# Mutating a minibinder against an Actinomycetes glutathione peroxidase

Target, glutathione peroxidase from an Actinomycetes bacterium: MSIPNVELTMLNGSKANFADFAGKAILVVNVASRCGLTPQYEALEALQKKYGARGFTVLGVPSGQFMQELKANDDIAEYCSTTWGVTFPMTEKTPVNGRGRHALYKELVKTKDSMGLAGPIMWNFEKFLVLPNGKIHRFRPQTQPDAPEIVALIEANLAS

Starting minibinder: MKLTKEHKRMGKFPEEQIKNFKRMLKQKLKEGSDEETIKAIKQIIKIFKYFRKKFKKYFKKILQ

A model of the two together, with the target as the first chain:
Amino acid sequence: MSIPNVELTMLNGSKANFADFAGKAILVVNVASRCGLTPQYEALEALQKKYGARGFTVLGVPSGQFMQELKANDDIAEYCSTTWGVTFPMTEKTPVNGRGRHALYKELVKTKDSMGLAGPIMWNFEKFLVLPNGKIHRFRPQTQPDAPEIVALIEANLAS
Amino acid sequence: MKLTKEHKRMGKFPEEQIKNFKRMLKQKLKEGSDEETIKAIKQIIKIFKYFRKKFKKYFKKILQ
């Protein structure tokens, strides 16, 4: 299975493609600055620091669709860097549900979680771990980024 | 068979959010908020009702 070939616009305005992450384990997480789950940013950054040089990355995707994100991309960038010290890549503010959702999320939402449930993004901080072989694992918002199952999958899929 | 702590947390979250967003919807309607805001809140409620139903079905299955 191939990694989706979809265009991304990064939080700083630069253009990228999701396929640029090919060969890495990629933890894709939709986020929001005003959410009660923002302490998860700390665990996400810890994963980035621990595994980032070893074929892993977090990809943060801000979304306003749960009404808990800042309006401007510059404000989101400032919040993430100053409050949580985020160094992992972040996209621009992006729709993740509904008819206008980003093409990446059109593909991601086909993934079933451990209950066998696919479908729309439930809340902020929903996680998709995209492995180098193209397999995708889906974790619902309350699952911590450093949950043992996630860490085990990351470690099993690092570049040597 | 019993539900785990994580299952119980998962089961409560959609219900809590439905209550929160219904309260928000009521307030936004009283304020005369624009149609786009009202539609967004209604969509969030719809998503959580979907997950409430799916989680209830899943939990019923694992308790059998």

All structures and outcomes here were computed, and none rests on a measured affinity.

## Step 1: H7→E

The predicted binding outcome for H7→E, compared with the starting design, was a wash. Neither side chain at this helix 1 position made steady contact with the target. Nearby, binder M10 traded target M115 for M122, R140 and Q142, to no net benefit. The starting design remained the current lead.

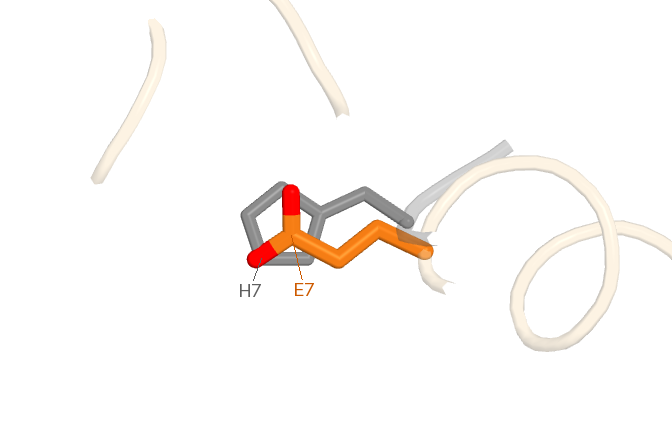
H7→E had no target residue close enough to draw; close-ups show old side chains in gray, new ones in orange and target residues in blue. These views use one predicted model apiece and draw its polar contacts as dashes; the description keeps to bonds found in a majority of the models.

## Step 2: K54→F

With K54→F, the target was predicted to find the binder a looser partner. The helix 2 lysine had packed against target L117. Phenylalanine reached both L117 and M115, but binder F51 lost its contact with target R140, which may have outweighed the added packing. The mutation was dropped.

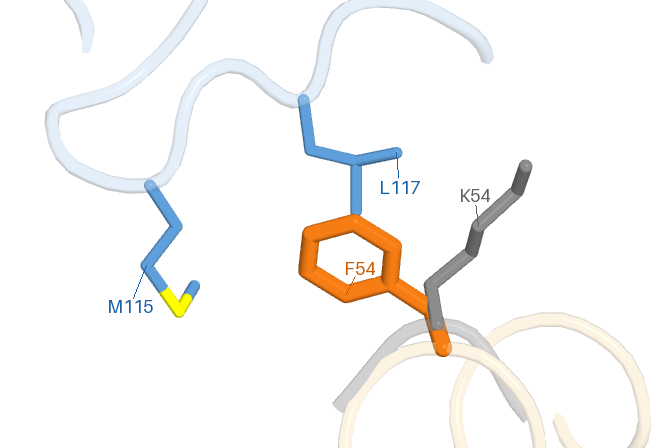
K54→F with target M115 and L117.

## Step 3: F51→I

For F51→I, the computed call was binding greatly weakened relative to the current lead. F51, in helix 2, had rested against target P120, M122 and R140. With isoleucine, no reliable binding arrangement emerged, suggesting that a short, branched side chain could not replace the broad ring. F51 stayed.

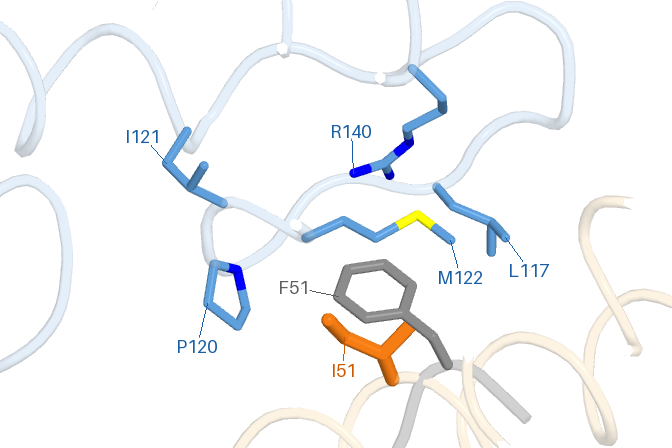
F51→I with target L117, P120, I121, M122 and R140.

## Step 4: Y50→H

Our calculations indicated that Y50→H disfavored complex formation. The helix 2 tyrosine had lain against target P120, whereas histidine held no lasting contact. Proline rings stack well on aromatic faces, and the smaller, more polar imidazole probably offered a poorer one. Tyrosine was retained.

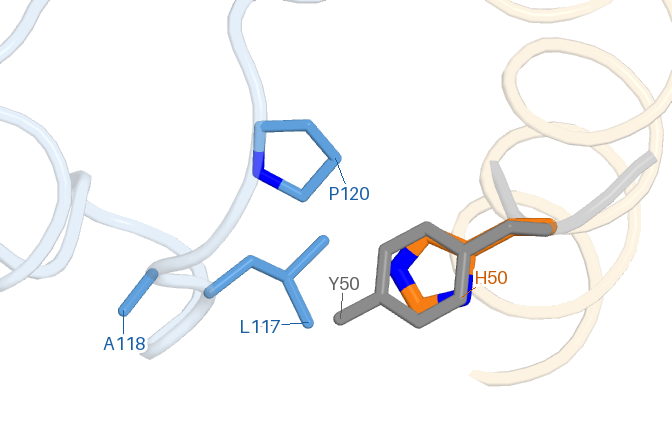
Y50→H with target L117, A118 and P120.

## Step 5: R9→H

Computationally, the binder carrying R9→H bound comparably to the current lead. The helix 1 arginine had only grazed target Q142, and histidine settled against it. This contact apparently added little, and the mutation was not kept.

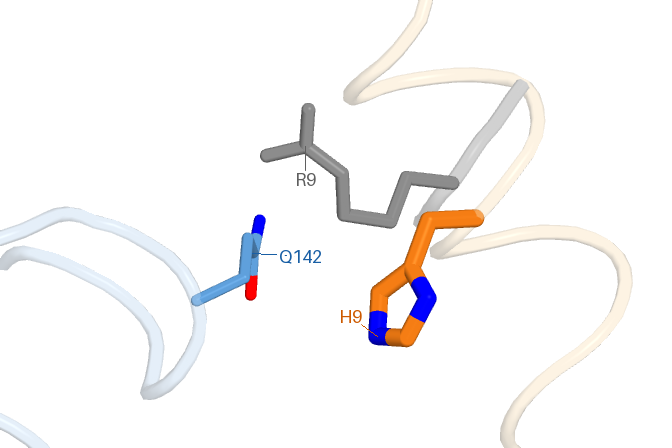
R9→H with target Q142.

## Step 6: M10→I/F48→Y/F51→L

The predicted outcome for M10→I/F48→Y/F51→L was a large loss against the current lead. Binder M10 had contacted target M115, binder F48 had met W123, and binder F51 had covered P120, M122 and R140. The variant could not be placed confidently on the target. Removing the ring at 51 was a plausible cause, given step 3, but was not isolated here. All three mutations were discarded.

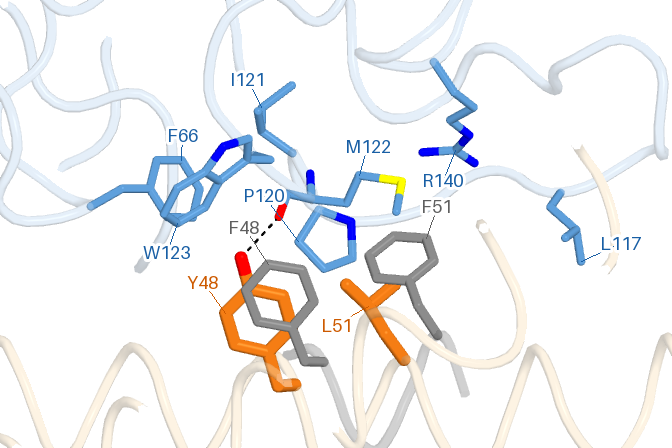
F51→L and F48→Y with target F66, P120, M122, W123 and R140 among the residues drawn.

## Step 7: A40→D/F48→W/F51→L

With A40→D/F48→W/F51→L, the target was expected to find the binder a far looser partner, and the set was dropped. All three positions lay in helix 2. A40 had lacked steady contacts, F48 had leaned on target W123, and F51 on P120, M122 and R140. Again the model found no dependable complex. F51→L was shared with step 6, though the new charge or the bulkier tryptophan could also have contributed.

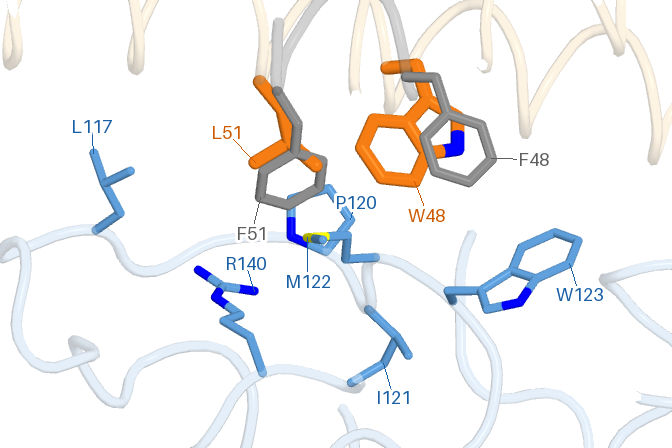
F51→L and F48→W with target P120, M122, W123 and R140 among the residues drawn.

## Step 8: M10→H/K54→E/F55→Y

For M10→H/K54→E/F55→Y, the predicted call was weakened binding. Binder H10 kept target M115 and added R140. In helix 2, E54 still touched target L117, and Y55 preserved the phenylalanine's packing on M115, L117 and M122. The contacts did not explain the loss, although more polar groups might have suited this hydrophobic patch poorly. The current lead stood.

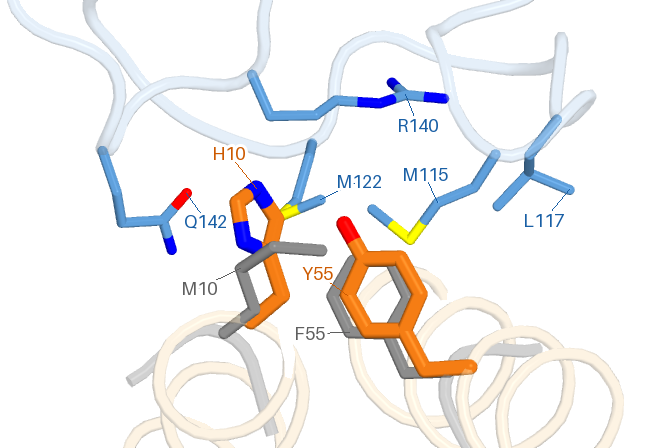
F55→Y and M10→H with target M115, L117, M122, R140 and Q142.

## Step 9: Y58→N

Our calculations indicated that Y58→N worked against complex formation. Like the tyrosine, asparagine at this late helix 2 position contacted target M115, and it added a hydrogen bond to that residue's backbone. The bond seemingly did not repay the loss of a large ring beside the methionine. Y58 stayed.

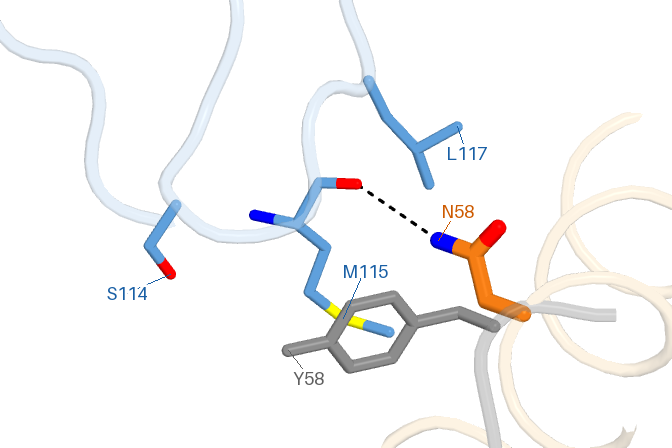
Y58→N with target S114, M115 and L117.

## Step 10: F51→N

Computationally, the binder carrying F51→N bound far less favorably than the current lead and was set aside. The phenylalanine's packing on target P120, M122 and R140 gave way to an uncertain placement of the whole binder. A small amide had now fared as poorly as isoleucine, pointing to a need for the ring's size and shape.

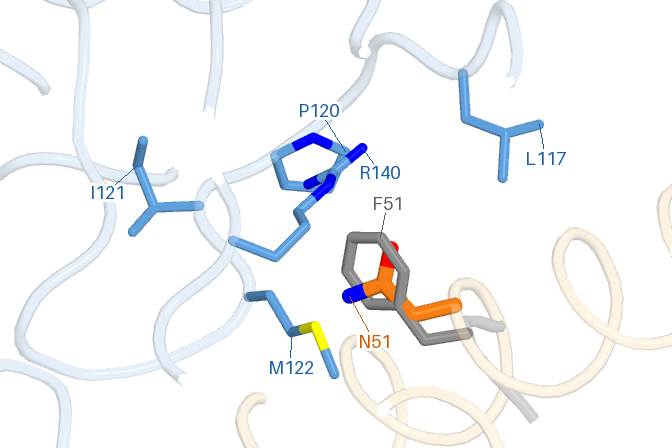
F51→N with target L117, P120, I121, M122 and R140.

## Step 11: I47→M/F48→Y/F55→Y

The predicted outcome for I47→M/F48→Y/F55→Y, all in helix 2, was a loss. I47 had brushed target N97, I121 and M122, while methionine packed on P120. Y48 gave up target W123 for packing and a backbone hydrogen bond at M122. Y55 kept the old contacts, and binder M10 gained target R140. No single culprit stood out, and none of the mutations was kept.

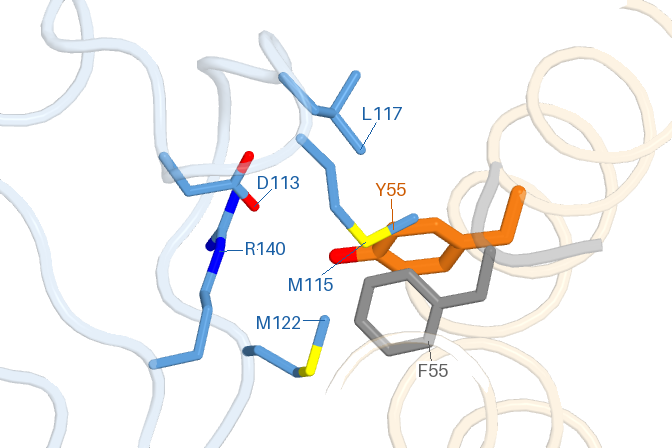
F55→Y with target D113, M115, L117, M122 and R140.

## Step 12: F13→Q

With F13→Q, the target was predicted to hold the binder more loosely. The helix 1 phenylalanine had packed against target W123, whereas glutamine only skimmed M122 and Q142. Losing the contact between two aromatic rings was the likely cost. F13 was retained.

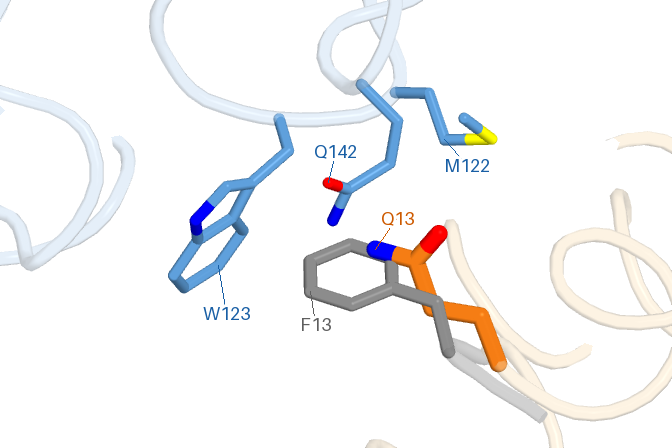
F13→Q with target M122, W123 and Q142.

## Step 13: Q17→K

For Q17→K, the computed call was improved binding relative to the current lead. The helix 1 glutamine had scarcely reached target W123, but lysine packed against it. Lysine's long aliphatic stem can lie along an indole ring, with its charge possibly adding a cation–π attraction. This variant became the current lead.

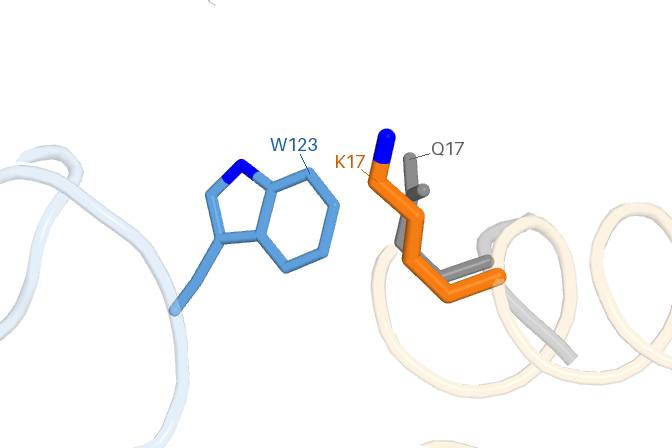
Q17→K with target W123.

## Step 14: M24→T/K54→S/Y58→H

Our calculations indicated that M24→T/K54→S/Y58→H strongly disfavored complex formation. In helix 1, threonine lost the methionine's contact with target M67. In helix 2, serine kept only a faint touch on target L117, while histidine stayed on M115 and hydrogen-bonded to its backbone. Shrinking three side chains probably removed too much nonpolar surface, though their shares were unresolved. The set was discarded.

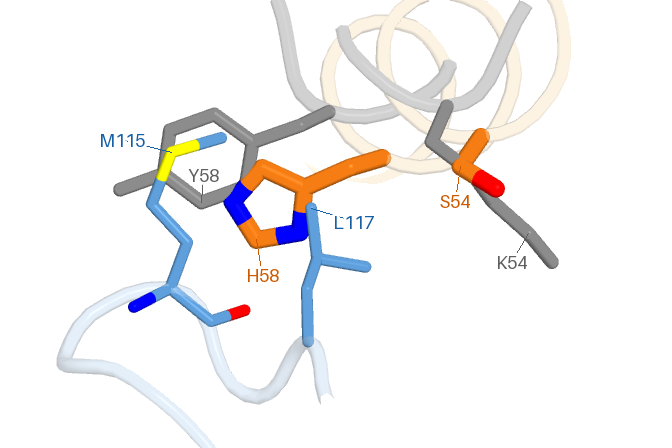
Y58→H and K54→S with target M115 and L117.

## Step 15: K17→Y/Y50→N/F51→M

Computationally, the binder carrying K17→Y/Y50→N/F51→M bound much less favorably than the current lead, which stayed in place. Binder K17 had packed on target W123, binder Y50 on P120, and binder F51 on P120, M122 and R140. No trustworthy arrangement was found for the variant. Stripping both rings from target P120 was a plausible cause, but K17→Y could not be cleared.

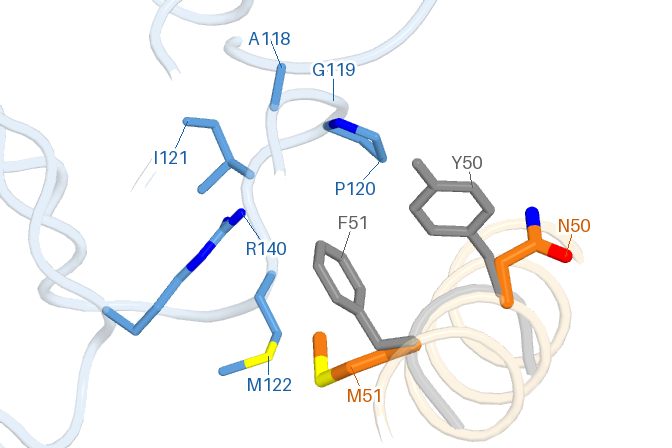
F51→M and Y50→N, laid onto the earlier design's pose, with target A118 through M122 and R140.

## Step 16: M24→I/I41→T/F51→K

The predicted outcome for M24→I/I41→T/F51→K was a large loss. Binder M24 and I41, one from each helix, had shared target M67, and the variant's position on the target became unclear. Besides altering that pair, the set replaced the ring at 51 with a positive charge that could have been repelled by target R138 and R140. It was not carried forward.

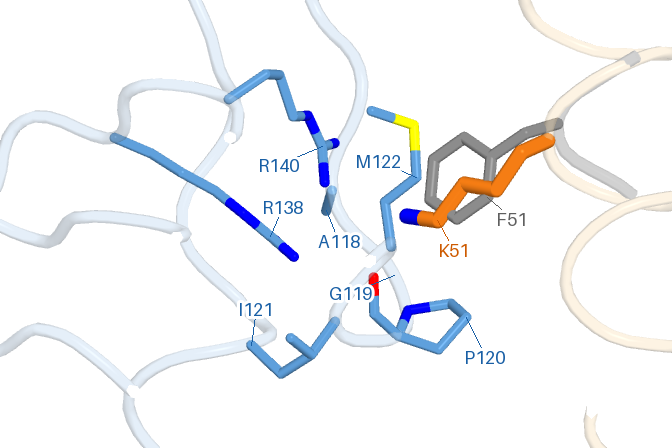
F51→K, laid onto the earlier design's pose, with target A118 through M122, R138 and R140.

## Step 17: F48→Q

With F48→Q, the target was predicted to find the binder a tighter partner. In the current lead, F48 had packed against target M122 and W123. Glutamine exchanged this for a hydrogen bond to the M122 backbone, and binder F13 gained target Q142. A flexible amide perhaps suited this exposed backbone better than a ring. Y48 had also bonded there in step 11, but its companion mutations prevented a clean comparison. The variant became the current lead.

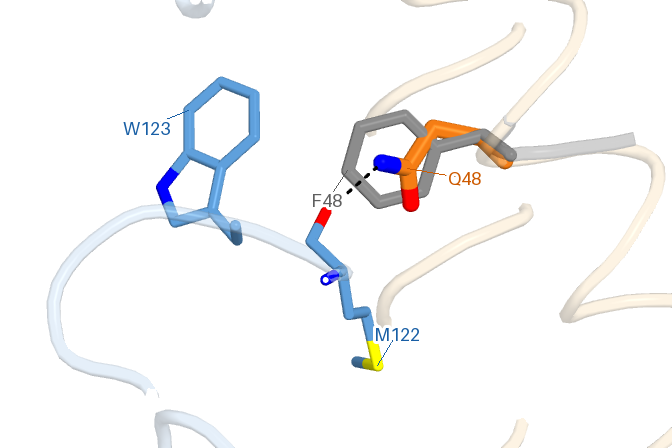
F48→Q with target M122 and W123.

## Step 18: M10→L/F21→Y/F55→Y

For M10→L/F21→Y/F55→Y, the computed call was weakened binding. Binder L10 kept target M115 and added R140. Y21, in helix 1, stayed on target W123 and hydrogen-bonded to the F66 backbone. Y55 retained its packing and bonded to target D113 and R140. Binder H7 and F59 also reached target M115, and binder P14 reached M122. These richer contacts left the loss unexplained, and the set was dropped.

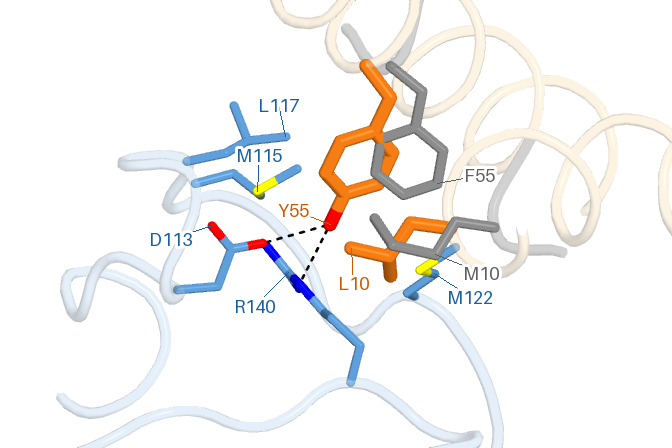
F55→Y and M10→L with target D113, M115, L117, M122 and R140.

## Step 19: M1→G/H7→E/F51→Y

Our calculations indicated that M1→G/H7→E/F51→Y favored complex formation relative to the current lead. Binder positions 1, in the terminal loop, and 7 had no steady target contacts before or after. Y51 preserved the ring's packing on target P120, M122 and R140, and added hydrogen bonds to R138, R140 and the backbones of A118 and P120. Binder I47 gained target P120, and binder Y50 gained G119.

The added hydroxyl was the likeliest source of the gain, since H7→E alone had been neutral earlier, but F51→Y was never tested by itself. All three mutations were kept.

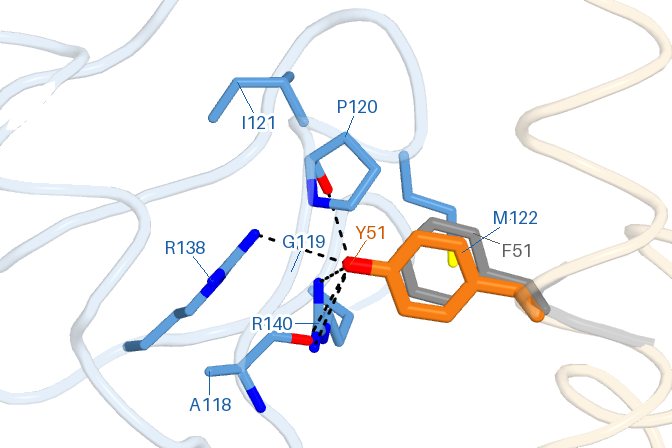
F51→Y with target A118 through M122, R138 and R140.

## The resulting design

The best design carried M1→G/H7→E/Q17→K/F48→Q/F51→Y. It was predicted to bind far better than the start, with a confidently modelled interface.

Final sequence: GKLTKEEKRMGKFPEEKIKNFKRMLKQKLKEGSDEETIKAIKQIIKIQKYYRKKFKKYFKKILQ

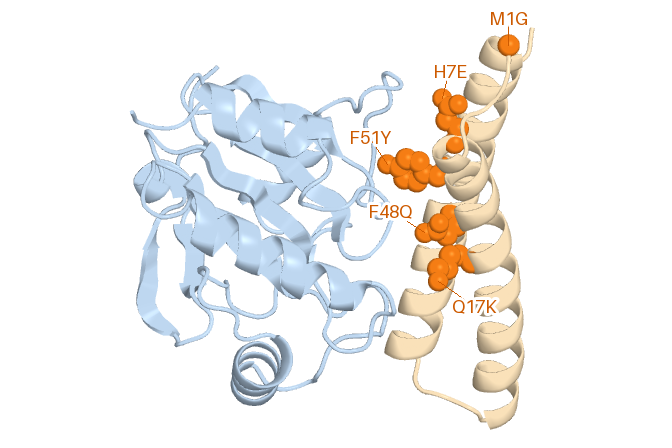
The whole final complex, with the target in pale blue, the binder in pale orange and side chains that differ from the start as orange spheres.

## What the predictions favored for this target

The site consisted mostly of loops, and the predictions favored an aromatic ring at binder position 51, against target P120, M122 and R140. Tyrosine there also reached R138 and nearby backbone. Every variant with a nonaromatic residue at 51 fared far worse.

Single mutations supported large rings at binder 13, 50 and 58, facing target W123, P120 and M115, respectively. They also favored lysine at binder 17, along target W123, and glutamine at binder 48, bonded to the target M122 backbone.

Other positions were less directly tested. Binder M24, A40, I41 and I44 gave target M67 nonpolar partners, with I44 also meeting F66. Binder F21 lay on target W123, and binder I47 on N97 and P120. Binder M10, K54 and F55 covered the target patch around M115 and L117.

The predictions argued against swapping the rings at binder 13, 50 and 58 for smaller polar groups, and against phenylalanine at 54. Tyrosine at 55 appeared only in losing combinations, so it remained suspect. Extra contacts or hydrogen bonds alone did not ensure a predicted gain.